Q: What is the starting design, and how does it sit?

A: It is a nanobody against a BadM/Rrf2 family transcriptional regulator from Thermanaerovibrio acidaminovorans. Every structure and outcome here is predicted, with no binding measurements involved.

Q: These are the sequences, each numbered sequentially, without an antibody scheme.

Target: MGNVIRFSEATSIALHACLLLSAPGAGRMTSGELASRIGASEAHLSKVVQHLTRAGILRSKSGPGGGVELAADPSRLKLLDVYEAMEGKSSKGGCPLGKGLCPFGGRCLFGGLMGRVEDQVLDFLARTTLGDFWKGERQFVD

Nanobody: QVQLVESGGGLVQAGGSLRLSCAASGSISSFFFVGWYRQAPGKQRELVAAISSTDFIVYADSVKGRFTLSRDNAKNTVYLQMNSLKPEDTAVYYCNVAGSRDYWGQGTQVTVSS

Folding the sequences together gives this model.
């Protein structure tokens, strides 16, 4: 884990699952197929699917021919929708040092950098859809 | 950084075949998707085919059954075998690697004459 910014494992699984289910011609997949294709344990994926289904992002169909599919149009499903389904509504003003309000007030050790980074990440998640990936729309790059 | 070098484009008559190659400067087995997009003049870039790190392959409907995507992890190379080419396949074909970052090749021209 060398990244300065990282999502939880559950959120990562959720994003990848939604991405695969949004692929051209993907349709419905069993939890086992989906887990195999994203490289996650079936048990962990099953919990993620439950969260996403509760949030209305996925739906499940039981029985023969059943599985998991997107409940929403990939061209409208924002990355932020998936993130918030897993993590809850994002909290503004958080500090990477784990304090709600910064004890230094206006003299942030990071000079406000972490807030600006968080804003950029949330803004990107709010603007970008699952469908954007498959269309080859420009992703955020250096 | 990942560098991508495409090759194999060219001029071919309708019904013909071409094989595109994309060589990467690093391991491609660790990227979430590796594949090909294309862009014809005046049109938006569109997916052609992509292969995941777990060998799940996606094809655009317009090329399904005619194009075959494959990967050689030992050579860090992705291949697109294009059979039964049509004039509407004429485009610049771009190799794309999608992972923690999104990398694109410079593109290779494919021209299909009628």
């Amino acid at each position: 884990m060398g990244n300065v910014i990282r999502f939880s494992e559950a959120t990562s699984i959720a994003l990848h699952a939604c991405l695969l289910l949004s692929a051209p011609g993907a349709g419905r997949m069993t939890s086992g197929e989906l887990a195999s294709r994203i490289g996650a344990s079936e048990a962990h994926l099953s919990k993620v699917v439950q969260h996403l289904t509760r949030a209305g992002i996925l739906r499940s169909k039981s029985g023969p021919g059943g599985g998991v599919e997107l409940a929403a149009d990939p061209s409208r499903l924002k990355l932020l929708d998936v993130y918030e389904a897993m993590e809850g509504k994002s909290s503004k003003g958080g500090c990477p040092l784990g304090k709600g309000l910064c004890p230094f007030g206006g003299r942030c050790l990071f000079g406000g950098l972490m807030g600006r980074v968080e804003d950029q990440v949330l803004d990107f998640l709010a603007r970008t859809t699952l469908g954007d990936f498959w269309k080859g729309e420009r992703q955020f790059v250096d | 950084q990942v560098q991508l070098v495409e090759s194999g484009g060219g001029l071919v008559q309708a019904g013909g075949s071409l094989r595109l190659s994309c060589a990467a400067s690093g391991s491609i087995s660790s990227f979430f998707f590796v594949g090909w997009y294309r862009q014809a003049p005046g049109k938006q870039r569109e997916l052609v085919a992509a292969i995941s790190s777990t060998d799940f392959i996606v094809y655009a409907d317009s090329v399904k059954g005619r194009f075959t995507l494959s990967r050689d992890n030992a050579k860090n190379t992705v291949y697109l075998q294009m059979n039964s080419l049509k004039p509407e396949d004429t485009a610049v074909y771009y190799c794309n690697v999608a992972g923690s970052r999104d990398y694109w090749g410079q593109g290779t021209q494919v021209t299909v004459s009628s």

Which residues meet?

A: The binder's F32 and F33, in CDR1, cover the target's helical H16, L19, L20, F133 and W134. CDR2 lies against target R37, and framework Y37 hydrogen-bonds to the backbone of target F133. From here, replaced residues are the binder's and their contacts are the target's.

Q: The first round makes F32→Y and, in CDR2, V58→L. F32 rests on H16 and L19, V58 on A23 and W134. How well does it bind?

A: Probably less well, with no reliable pose. The added hydroxyl or the longer leucine may fit this largely nonpolar surface poorly. The start remains the working design.

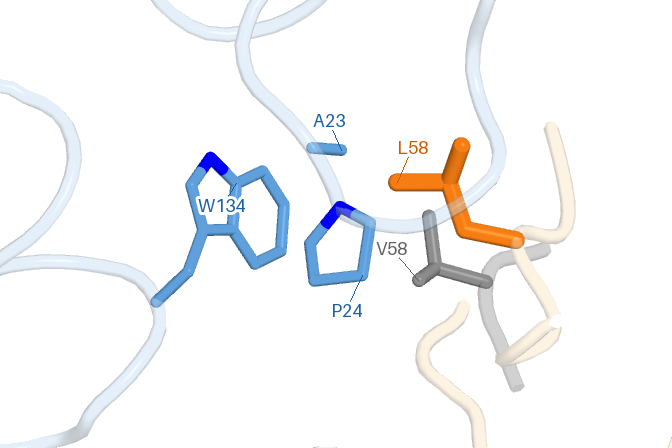
V58→L beside target A23, P24 and W134, with the old side chain gray, the new one orange and the target blue. In every panel, a dashed line is a polar contact in that particular model; some don't hold up in repeat predictions, and the text doesn't count them.

Q: Next come S52→Y in CDR2 and D102→E in CDR3, where the originals graze R37 and Q139 respectively. Is binding better?

A: No, it is predicted to be far worse, so both are dropped. The pose is uncertain, though tyrosine may overfill the serine's space.

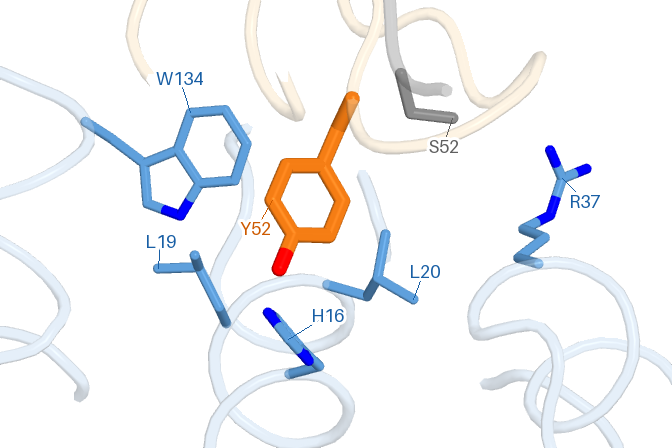
S52→Y near target L20, R37 and W134.

Q: V58 touches A23 and W134, and D102 brushes Q139. What is your estimate for V58→Y with D102→S?

A: They greatly weaken binding, by this estimate, and neither stays. No placement is dependable, but both larger residues at 58 accompany losses, suggesting limited room.

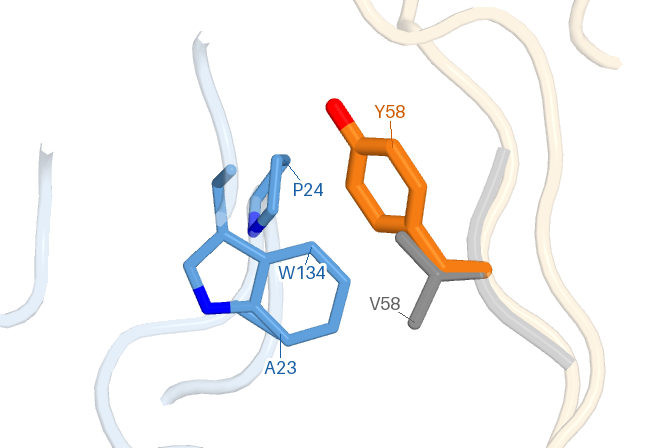
V58→Y laid onto the earlier pose, with target A23, P24 and W134.

Q: Would F32→R, at the H16 and L19 contact, and D102→E, beside Q139, change binding?

A: Yes, the prediction is much weaker, and the start stands. Without a trustworthy pose, burying a charge near leucine is only a plausible cause.

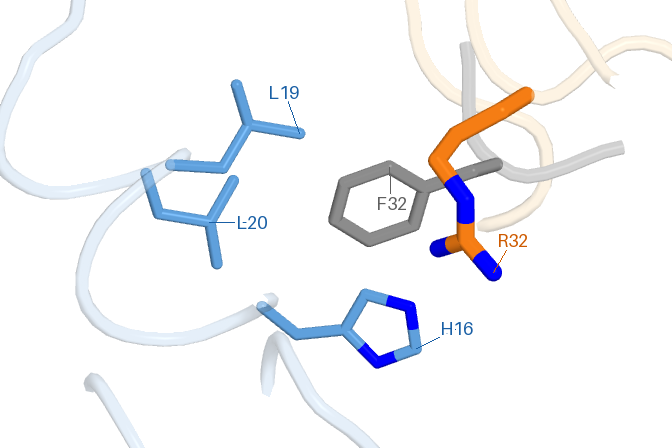
F32→R with target H16, L19 and L20.

Q: S53, in CDR2, has no steady contact, while A98, in CDR3, touches F133. Does it bind better with S53→Y and A98→K?

A: Yes, better in the model, and this becomes the working design. Y53 hydrogen-bonds to the I38 backbone, while K98 lies against F133 and bonds to its backbone. Elsewhere, binder R45 meets G136 and binder K64 bonds to the G25 backbone. Longer side chains apparently reach available backbone groups, though either replacement could be responsible.

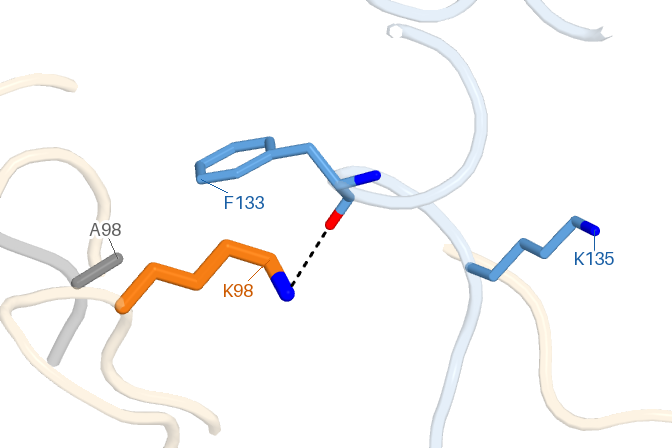
A98→K with target F133 and K135.

Q: F33 sits against L20, F133 and W134, and CDR3's R101 forms a salt bridge with D142. How does it bind after F33→P and R101→K?

A: Probably far less well, so neither is kept. The pose is unresolved. Lysine retains the charge, making the loss of the aromatic ring the likelier problem.

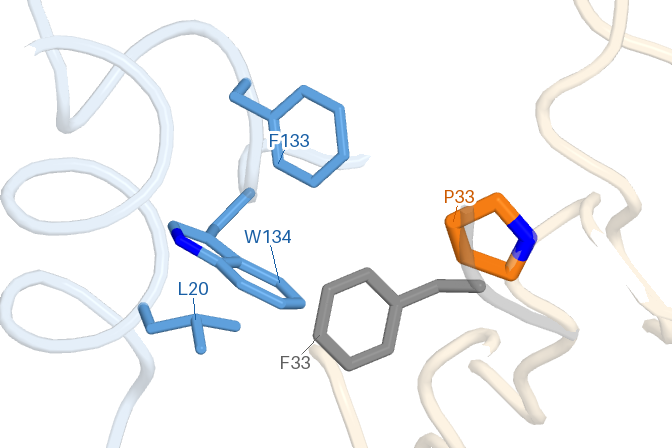
F33→P laid onto the earlier pose, with target L20, F133 and W134.

Q: F32 now leans on H16, and CDR2's Y59 skims P24 and G25. Do F32→H and Y59→V help?

A: No, predicted binding falls, and both are discarded. H32 only grazes H16, V59 keeps the faint contacts, and binder K98 loses its backbone bond. A more polar ring may suit position 32 less.

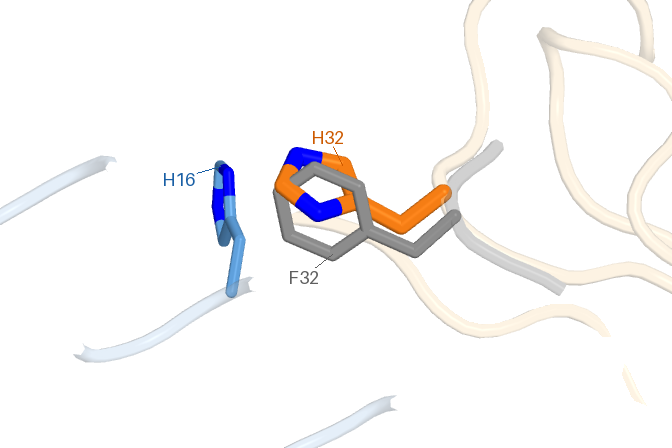
F32→H beside target H16.

Q: What do you expect from F32→D, at the H16 contact, with T54→I? T54, in CDR2, touches R37 and bonds to its backbone.

A: Much weaker binding is expected, leaving the working design unchanged. No pose is convincing. Aspartate puts charge at a nonpolar site, and isoleucine lacks threonine's hydroxyl; either could matter.

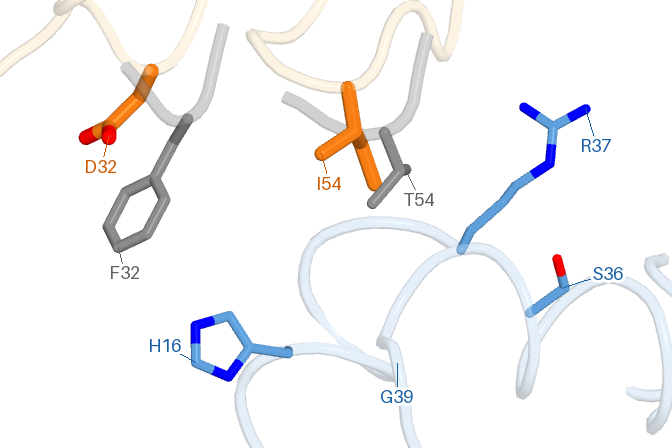
T54→I and F32→D with target H16, S36, R37 and G39.

Q: R101 pairs with D142, and D102 now brushes F140. Would R101→Y and D102→I make a difference?

A: Yes, modelled binding is stronger, and both carry forward. I102 settles against F140, while Y101 has no steady partner. The salt bridge goes, as do the backbone bonds from binder K64 and K98. Nonpolar contact with F140 may outweigh those losses.

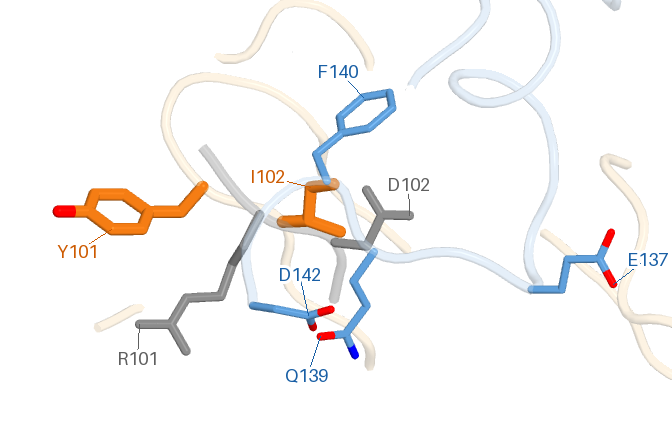
D102→I and R101→Y with target E137, Q139, F140 and D142.

Q: K98 lies on F133 and I102 on F140. Is it better with K98→A and I102→N?

A: No, worse by prediction, so both are set aside. A98 still meets F133, but N102 only skims F140 and V141. Binder Y37 gains a bond to the F133 backbone, while binder F32 loses F133 and binder R45 loses G136. This fits a nonpolar preference at 102, though the lysine may count too.

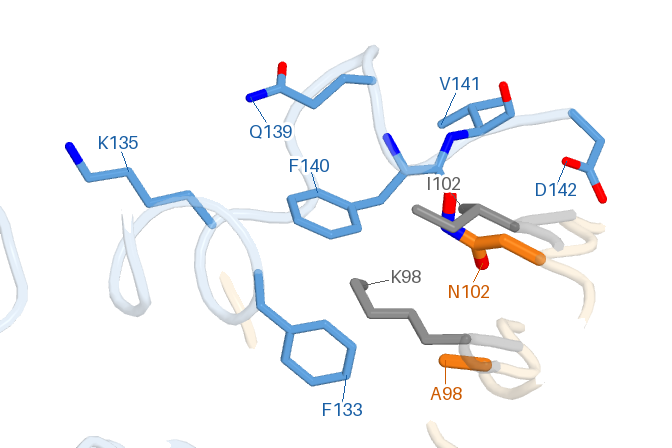
I102→N and K98→A with target F133, K135, F140 and V141.

Q: T54 holds the R37 backbone, and CDR2's F56 covers L20, M29 and R37. How does it fare after T54→F and F56→T?

A: It probably binds far less well, and neither survives. The placement is doubtful, but threonine could hardly cover what F56 does, and phenylalanine has no hydroxyl to offer at 54.

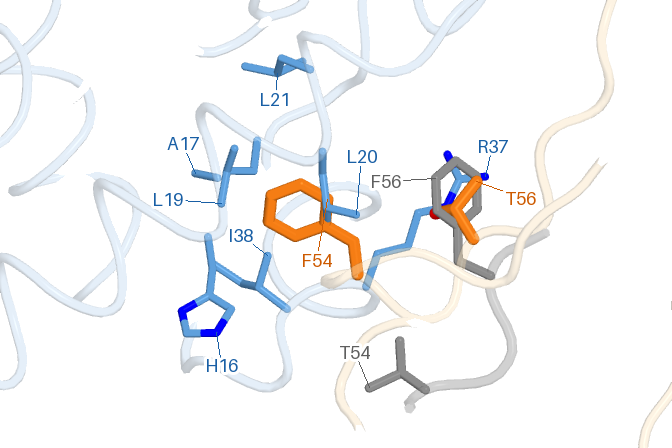
T54→F and F56→T laid onto the earlier pose, with target L20, R37 and I38.

Q: F32 now spans H16, L19, L20 and F133, while F33 meets F133 and W134. Do F32→R and F33→L improve binding?

A: No, computed binding drops sharply, with no settled pose, and both are rejected. Adding charge and removing both rings plausibly undermines the hydrophobic center.

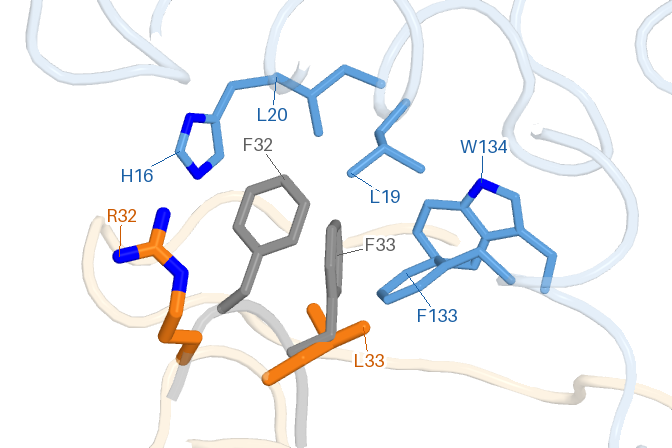
F32→R and F33→L with target H16, L19, L20, F133 and W134.

Q: What is your estimate for F33→Y and K98→A? Both originals touch F133, and F33 also touches W134.

A: Binding weakens greatly, by this estimate, so neither stays. The pose is unreliable. K98→A appeared earlier with a smaller loss, which casts suspicion on the tyrosine's hydroxyl.

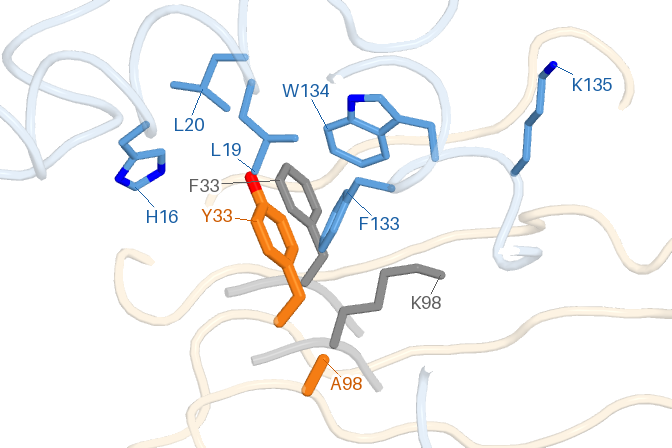
F33→Y and K98→A with target L20, F133, W134 and K135.

Q: CDR2's A50 grazes W134, and Y53 rests on I38, bonding to its backbone. Would A50→N and Y53→W alter binding?

A: Yes, it is predicted to be far weaker, and the working design holds. No pose is credible. Both side chains grow and the tyrosine hydroxyl disappears, so crowding or a lost bond is possible.

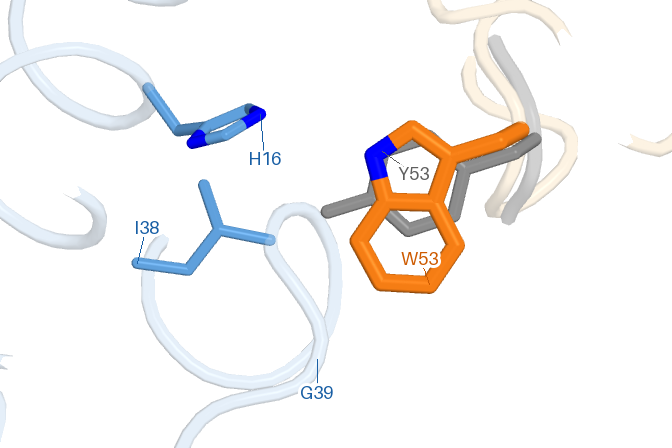
Y53→W laid onto the earlier pose, with target H16, I38 and G39.

Q: F32 covers H16, L19, L20 and F133, and S52 just reaches R37. Does it bind better with F32→I and S52→V?

A: Yes, better by prediction, giving a new working design. I32 keeps only F133, and V52 meets W134. Binder Y53 trades its I38 backbone bond for one to H16 and rests against H16 and L20, while binder L47 leaves P24 and W134. The smaller isoleucine may make room for Y53 as valine adds nonpolar contact, but their effects aren't separated.

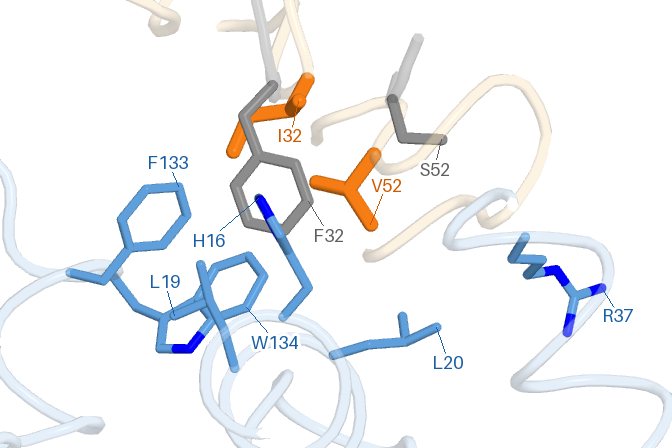
F32→I and S52→V with target H16, L20, R37, F133 and W134.

Q: F33 contacts F133 and W134, and F56 contacts L20, A26, M29 and R37. How does it bind after F33→D and F56→Y?

A: Probably far less well, and both are dropped. The pose is uncertain, but a carboxylate seems ill suited to those aromatic rings, and the added hydroxyl might also hurt.

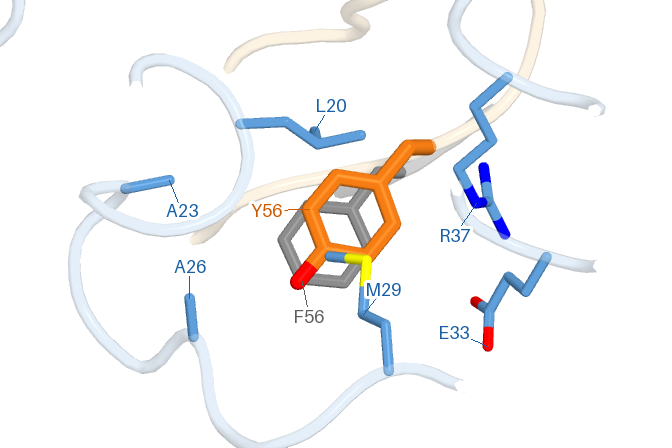
F56→Y with target L20, A26, M29 and R37.

Q: Which design is best overall?

A: The one carrying F32→I, S52→V, S53→Y, A98→K, R101→Y and D102→I. It is predicted to bind far better than the start, with a confidently modelled interface.

Final design: QVQLVESGGGLVQAGGSLRLSCAASGSISSFIFVGWYRQAPGKQRELVAAIVYTDFIVYADSVKGRFTLSRDNAKNTVYLQMNSLKPEDTAVYYCNVKGSYIYWGQGTQVTVSS

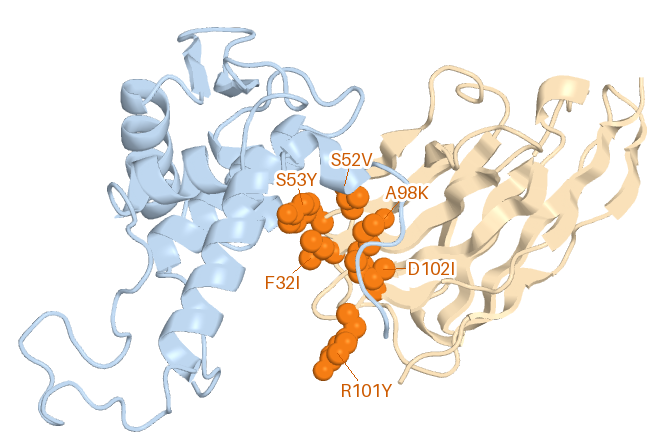
The final complex, with the target pale blue, the binder pale orange and the changed side chains as orange spheres.

Q: What does this target want from a binder?

A: The predictions favor nonpolar cover for target F133 and W134, supplied by binder I32, F33 and V52. Binder F56 covers target L20 and M29, a compact V58 meets P24, and I102 meets F140.

Polar groups are favored where they have partners: binder Y53 with target H16, binder D55 with target R37, and binder Y37 with the W134 backbone. Binder K98 lies along target F133, while the salt bridge from 101 appears dispensable.

The predictions discourage polar or charged residues at binder 32, any tested substitute at 33, 54 or 56, and extra bulk at 58. Since replacements always come in pairs, each single-position preference remains an inference.